Designing an antibody against a ketosteroid isomerase-like protein

The target, a bacterial ketosteroid isomerase-like protein: MTASTVTPPSEMSDEDKLALAREMFHAWDTKDWEGVIDLFADDGVLHSVMQEPLVGRDVVGERIRALGAITERITLRILAIGIIDGKVFVQRVDDFDTVTGSHGEVPVVGILSIAGGRVTEWLEYYDRPSLLVGMGVDAPAH

The starting antibody, with VH and VL each numbered sequentially: VH: QVQLVQSGAEVKKPGASVKVSCKASGYTFIFYYIVWVRQAPGQGLEWMGDLDAFDGDTFYSENFKGRVTMTRDTSTSTVYMELSSLRSEDTAVYYCARARTRRSRYTHWGQGTLVTVSS VL: DIQMTQSPSSLSASVGDRVTITCQASQDINKYLSWYQQKPGKAPKLLIYYASNLKDGVPSRFSGSGSGQDYTLTISSLQPEDFATYYCLQTYKSPATFGQGTKLEIK

In silico complex, binder last:
């Protein structure tokens, strides 16, 4: 006698995780801010690591829309991307212009944890003073 | 190329059930919700429910009060919508559509499936 | 459930006219509103999402605005191919709900 089994929930391969990461970067490059937000899990985290984490898609969404409102152009230039310990590691340069005419090129390492077809955590390692200068916001001022 | 291709038209008697299929292609099936929407002749669009292709989680409109069941088969990238205890007012075109999340817009739609319920 | 009230139910206009269609939600939907165009015998087609974002490939004569409970679709210069029925959809809370539609007829 054979027992019926219920098909388990789908698993994500490394290739699936890379595909989702590429979907995320494409959404940024095309300024599809709602597409960026859609890719986070409900409880997803965006964390610039020297700041407090942004917890939950609604909170992350507020930050993404605010960044979008000031962005004229952005290109996430991928230098290297791969899987380490089941996470997507990406070395990139964020190359952007703001609506007020400022320009920045900021080297970033991002680490994306992906489960259930969504980003559950996105860690961002970069020099914050360089970002603020590029955005036209004074770094620690005179 | 993202496509949603639905099964063909059905003619049913009151009290029967119908099962409409929606086959997805051109994208990673398990990353998206499939939404079902119907439209009675000369009427507006009516939301029926959605299904998360990842784990099969569903949400149904109360208007269908236990008459609707949505399922998926990840091996064929296909979602099914079954509507039971059919009535003449269930005569409609049934559409499937794709959404990234429950809050996101419906970017792609199937061609529609006419279900006719007549005595 | 969130009720969506769409106005007007039907509208006749000439090529070149500016057309405005409104949607009112029974509660705040935080801009989770999209607009769809449907031609006879065809599936709906997405025009606008998140109240004001134009879907790629949609002509720039289409625009959306609004927040809270009140949302508007505008066609700045009506073209013959814009003859269709238009629907708003809220996706803020399940169940998602459509407005009842606006039939736009070209004179």
């Amino acid at each position: 006698m054979t027992a019926s089994t219920v098909t388990p929930p789908s698993e994500m391969s490394d290739e699936d995780k890379l595909a989702l990461a590429r979907e995320m970067f494409h959404a940024w490059d095309t300024k599809d801010w709602e597409g960026v937000i859609d890719l986070f899990a409900d409880d997803g985290v965006l964390h610039s690591v020297m700041q407090e984490p942004l917890v939950g898609r609604d909170v992350v969404g507020e930050r993404i829309r605010a960044l979008g409102a000031i962005t004229e152009r952005i290109t996430l230039r991928i230098l290297a991307i791969g899987i380490i310990d089941g996470k997507v590691f990406v070395q990139r340069v964020d190359d952007f212009d703001t609506v007020t005419g400022s320009h920045g090129e900021v080297p970033v390492v991002g680490i994306l944890s992906i489960a259930g077809g969504r980003v559950t955590e996105w860690l961002e390692y970069y020099d914050r003073p360089s970002l603020l200068v590029g955005m036209g916001v004074d770094a620690p001022a005179h | 190329q993202v496509q949603l291709v639905q099964s063909g038209a059905e003619v049913k008697k009151p009290g029967a059930s119908v099962k409409v299929s929606c086959k997805a292609s051109g994208y990673t099936f398990i990353f998206y919700y499939i939404v079902w929407v119907r439209q009675a002749p000369g009427q507006g669009l009516e939301w029926m429910g959605d299904l998360d292709a990842f784990d099969g989680d569903t949400f149904y409109s109360e208007n269908f009060k236990g008459r609707v069941t949505m399922t998926r088969d990840t091996s064929t990238s296909t979602v099914y919508m079954e509507l039971s205890s059919l009535r003449s007012e269930d005569t409609a075109v049934y559409y499937c559509a794709r959404a990234r999340t429950r809050r996101s817009r419906y970017t792609h739609w199937g061609q529609g499936t006419l279900v006719t319920v007549s005595s | 459930d969130i009720q969506m009230t769409q106005s007007p139910s039907s509208l006749s206009a000439s090529v070149g006219d500016r057309v405005t269609i409104t949607c009112q939600a029974s509660q705040d939907i935080n801009k989770y509103l999209s607009w769809y165009q449907q031609k006879p015998g065809k599936a709906p087609k997405l025009l606008i999402y998140y109240a004001s974002n134009l879907k790629d490939g949609v002509p720039s004569r289409f625009s959306g605005s609004g927040s809270g409970q009140d949302y508007t679709l505008t066609i700045s210069s009506l073209q013959p191919e814009d003859f269709a029925t238009y629907y708003c959809l809220q996706t803020y809370k399940s169940p998602a709900t459509f407005g009842q539609g606006t039939k736009l007829e070209i004179k």

All structures and binding effects described here are computed, not measured.

1. Q: What do VH Arg100Tyr/Arg103Glu and VL Tyr50Asn do to the starting antibody? A: They are predicted to diminish binding greatly, leaving no reliable pose. The VH arginines had formed salt bridges with target Glu23 and Asp58, while VL Tyr50 lay against target Glu34 and hydrogen-bonded to Arg65. With all three changed, no single swap can be blamed.

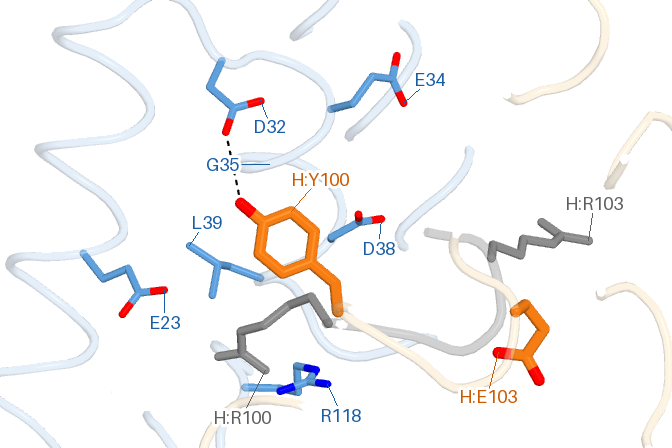
VH Arg100Tyr/Arg103Glu near target Glu23, Asp38 and Arg118, with old side chains gray, new ones orange and target residues blue. Here and below, any dashes link polar atoms that lie close in one sampled model; some don't hold up in repeat predictions, and the text doesn't count them.

2. Q: How does the starting antibody fare with VH Phe31Tyr/Phe54Tyr/Arg103Glu? A: It ranks far better, and this becomes the working design. VH Glu103 pairs with target Arg57 instead of Asp58, so either charge can find a partner here. VH Tyr31 gives up target Met12, Asp16 and Leu20 to rest on Gly116 and Gly117, and VH Tyr54 trades target Ser10 and Met12 for Pro9. The gain belongs to the trio, and comes despite losing the bonds to target Glu23.

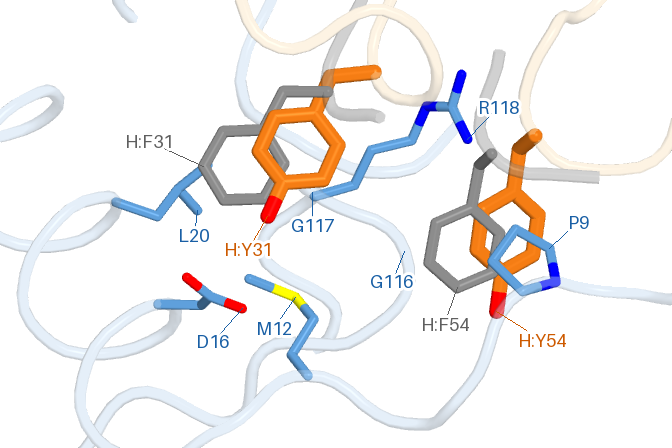
VH Phe31Tyr/Phe54Tyr beside target Pro9, Met12, Leu20, Gly116 and Gly117.

3. Q: What comes of VH Ile30Thr/Thr101Asn and VL Ala96Pro? A: Predicted binding is about unchanged, and the swaps are not kept. VH Asn101 hydrogen-bonds to target Arg118 and the backbone of Asp38, where threonine only packed. VH Thr30 settles against target Pro9, while VL position 96 stays out of contact. Extra hydrogen bonds need not mean a better design.

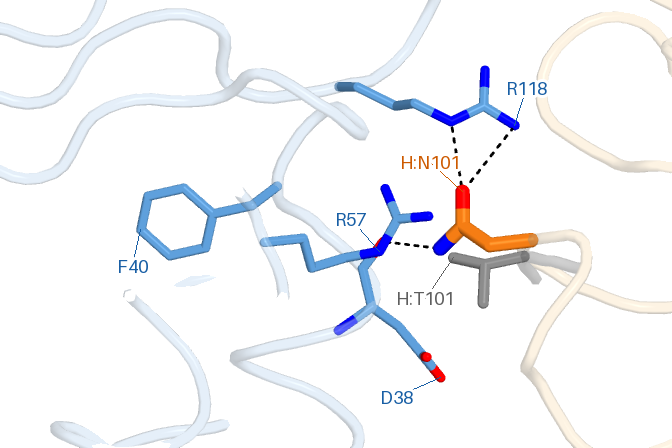
VH Thr101Asn with target Asp38, Arg57 and Arg118.

4. Q: Where does VH Tyr31Gly/Tyr54Phe/Arg100Gly lead? A: This design is much less likely to bind, by the model, and has no dependable pose. Glycine removes the VH Tyr31 ring from target Gly116 and Gly117, and the VH Arg100 side chain from Asp38. Lost packing and floppier loops are plausible causes.

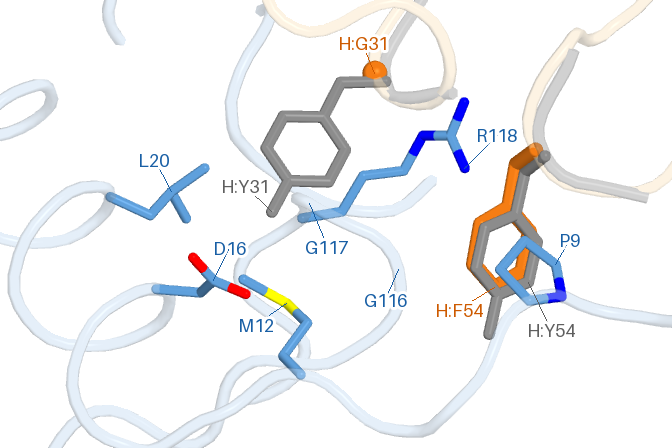
VH Tyr54Phe/Tyr31Gly overlaid on the working design's pose, near target Pro9, Gly116 and Gly117.

5. Q: What is the effect of VH Asp52Phe/Thr101Arg/Glu103Tyr? A: The swaps are predicted to weaken binding sharply, and no trustworthy pose emerges. VH Asp52 and Glu103 had paired with target Arg118 and Arg57. Removing both acids while adding an arginine beside Arg57 may turn attraction into repulsion.

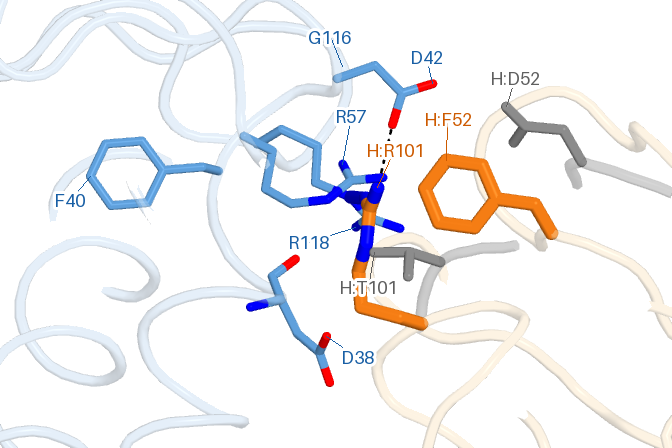
VH Thr101Arg/Asp52Phe near target Asp38, Arg57 and Arg118.

6. Q: How does VH Tyr31Leu/Asp52Tyr/Tyr54Phe turn out? A: It ranks far worse, and the pose shifts. VH Leu31 leaves target Gly116 for Leu20, and VH Tyr52 replaces the salt bridge to target Arg118 with a hydrogen bond to the Gly116 backbone. VH Phe54 regains target Ser10 and Met12, and the Glu23 bonds return, but VL Tyr32 lets go of target Arg65. Gains on one side may cost grip on the other.

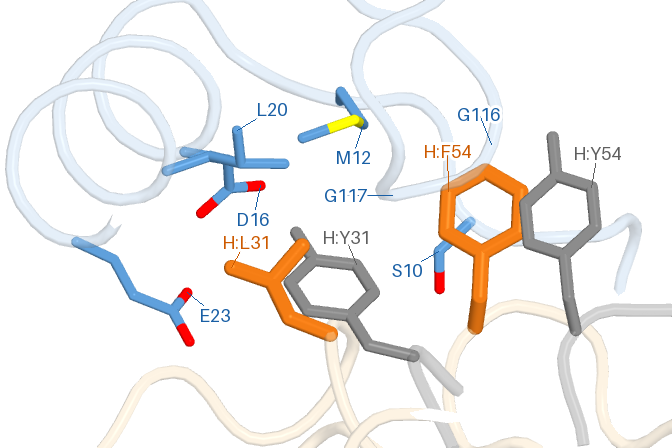
VH Tyr31Leu/Tyr54Phe with target Ser10, Met12, Leu20 and Gly116.

7. Q: What follows from VH Tyr54Asn/Thr101Asn and VL Ser94Thr? A: They are predicted to boost binding, and all three enter the working design. The amide of VH Asn101 again links target Asp38 and Arg118, and VH Ser104 hydrogen-bonds to Asp38. VH Asn54 keeps only target Pro9, and VL Thr94 makes no lasting contact. Design 3 had the same new bonds without benefit, so they do not explain the gain by themselves.

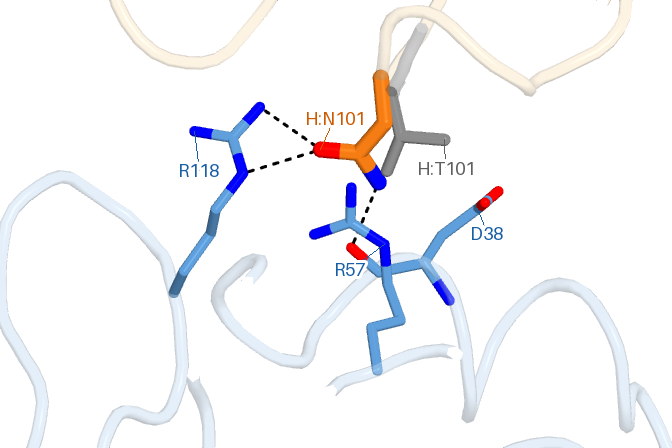
VH Thr101Asn among target Asp38, Arg57 and Arg118.

8. Q: What happens with VH Tyr31Leu and VL Tyr32Leu/Tyr49Arg? A: Predicted binding is greatly diminished, and the antibody shifts. VH Leu31 again slips off target Gly116, and VL Leu32 has no hydroxyl to bond with target Arg65. VL Arg49, in the framework, exchanges packing against target Glu34 for a salt bridge to Asp32. That apparently cannot offset the losses, which include the hold of VH Asn101 on target Arg57 and Arg118.

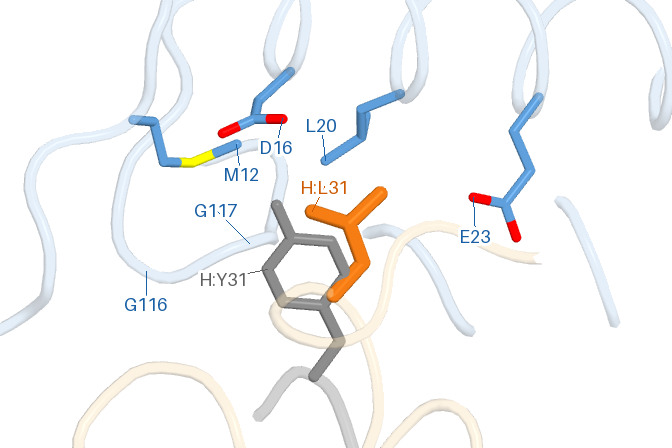
VH Tyr31Leu near target Leu20, Gly116 and Gly117.

9. Q: What do VH Ile30Leu/Asp57Ile and VL Tyr32Arg bring? A: The design ranks much worse. VL Arg32 reaches target Asp58 but puts positive charge beside Arg65, the tyrosine's former partner, and VH Glu103 loses its salt bridge to target Arg57. These changes probably outweigh VH Ile57's new contact with target Val6. VH position 30 only grazes the target either way.

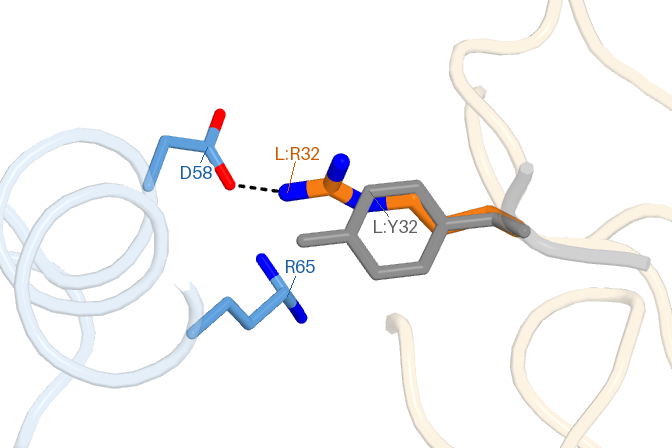
VL Tyr32Arg beside target Asp58 and Arg65.

10. Q: How about VH Ile30Thr/Asp52Lys/Asn54Leu? A: This combination is more likely to bind, by the model, and becomes the working design. VH Leu54 moves from target Pro9 to Ser10 and Gly116, while VH Tyr31 picks up target Leu20. Neither VH Thr30 nor Lys52 holds a steady contact, so closer nonpolar packing is a plausible, though untested, explanation.

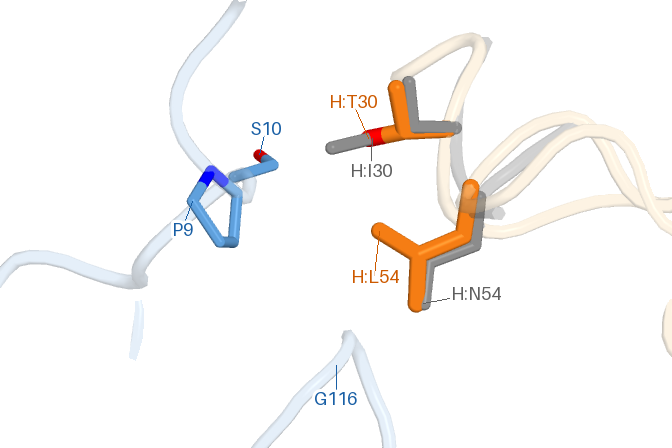
VH Asn54Leu/Ile30Thr near target Pro9, Ser10 and Gly116.

11. Q: What results from VH Thr30Ser/Arg105Tyr and VL Asn53Tyr? A: Binding is predicted to weaken greatly, with no credible pose. Neutral tyrosine cannot replace the salt bridge from VH Arg105 to target Asp38. That is the likeliest loss, since VH Thr30 had no steady contact and VL Asn53 only brushed target Glu34.

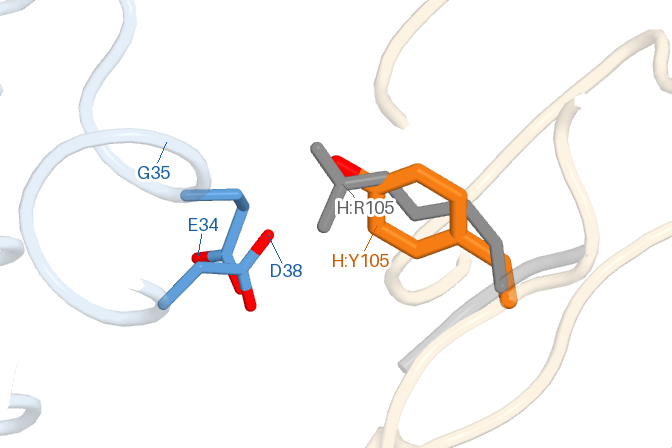
VH Arg105Tyr overlaid on the working design's pose, near target Glu34, Gly35 and Asp38.

12. Q: How does the antibody respond to VH Glu103Gln/Ser104Glu and VL Tyr49His? A: It ranks far worse, and its placement is uncertain. VH Gln103 lacks the charge that paired with target Arg57, and VH Glu104 puts an acid where serine bonded to target Asp38, probably repelling it. VL His49 also replaces the ring that lay against target Glu34.

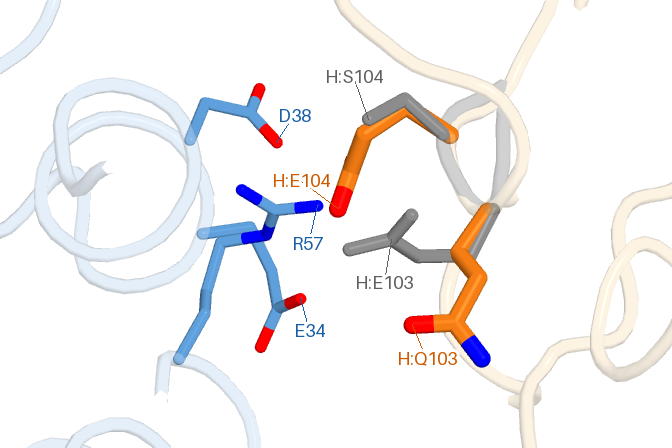
VH Glu103Gln/Ser104Glu overlaid on the working design's pose, near target Glu34, Asp38 and Arg57.

13. Q: What about VH Tyr31Ser/Ser104His and VL Tyr49His? A: The model finds binding much less likely and settles on no pose. Serine seems too small to cover target Met12, Leu20, Gly116 and Gly117 as VH Tyr31 did. The histidines may also disturb the contacts with target Asp38 and Glu34.

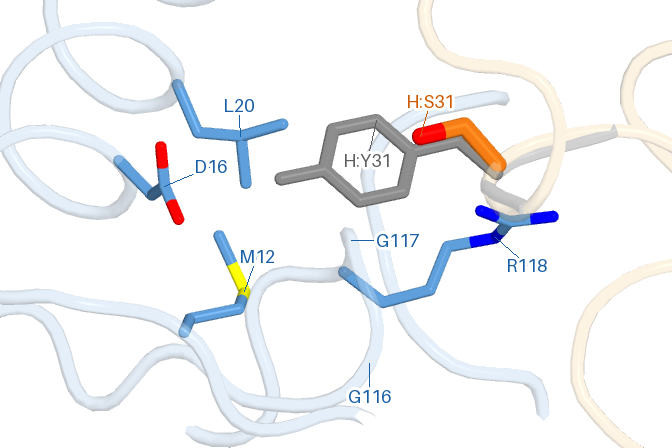
VH Tyr31Ser overlaid on the working design's pose, near target Met12, Leu20, Gly116 and Gly117.

14. Q: What does VH Tyr31Phe/Tyr33Arg/Arg105Lys do? A: It is predicted to diminish binding greatly. Yet VH Phe31 keeps the tyrosine's contacts, VH Lys105 still pairs with target Asp38, and VH Arg33 loses only a glancing touch on target Arg118. VH Arg100 even regains target Glu23. The contacts do not explain this drop.

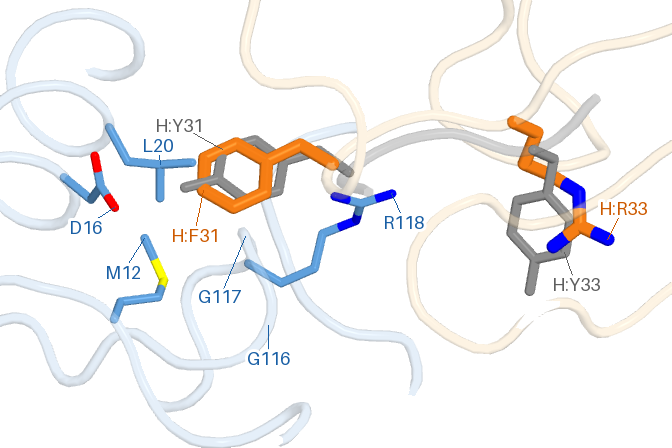
VH Tyr31Phe/Tyr33Arg with target Met12, Leu20 and Arg118.

Design 10 is the best overall and ranks far better than the start. It carries VH Ile30Thr/Phe31Tyr/Asp52Lys/Phe54Leu/Thr101Asn/Arg103Glu and VL Ser94Thr: VH: QVQLVQSGAEVKKPGASVKVSCKASGYTFTYYYIVWVRQAPGQGLEWMGDLKALDGDTFYSENFKGRVTMTRDTSTSTVYMELSSLRSEDTAVYYCARARNRESRYTHWGQGTLVTVSS VL: DIQMTQSPSSLSASVGDRVTITCQASQDINKYLSWYQQKPGKAPKLLIYYASNLKDGVPSRFSGSGSGQDYTLTISSLQPEDFATYYCLQTYKTPATFGQGTKLEIK

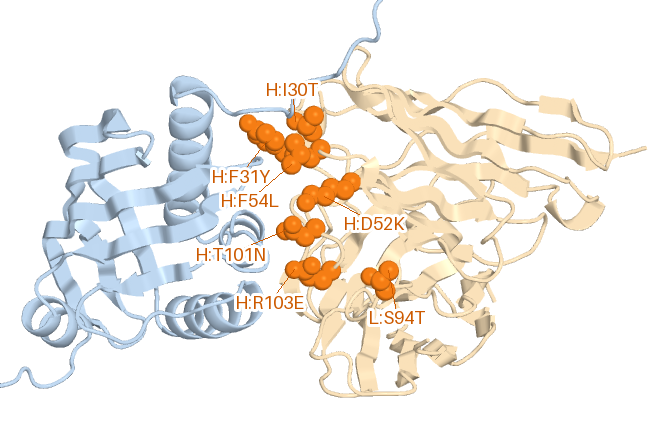
The whole final complex, with the target pale blue, the antibody pale orange and side chains that differ from the start as orange spheres.

What does this target want? The predictions favor tyrosine at VH 31, covering target Met12, Leu20, Gly116 and Gly117, with leucine at VH 54 against Ser10 and Gly116. In the third VH binding loop, they favor Arg100, Asn101, Ser104 and Arg105 around target Asp38, and Glu103 facing target Arg57. VL tyrosines 32, 49 and 50 complete the interface at target Glu34 and Arg65.

Since swaps always came in groups, the cautions are inferences: avoid shrinking VH 31, removing the arginines at VH 100 and 105, or placing an acid beside target Asp38 or new positive charge beside Arg57 or Arg65. Do not chase target Glu23 either, as bonds to it appeared only in lower-ranked designs.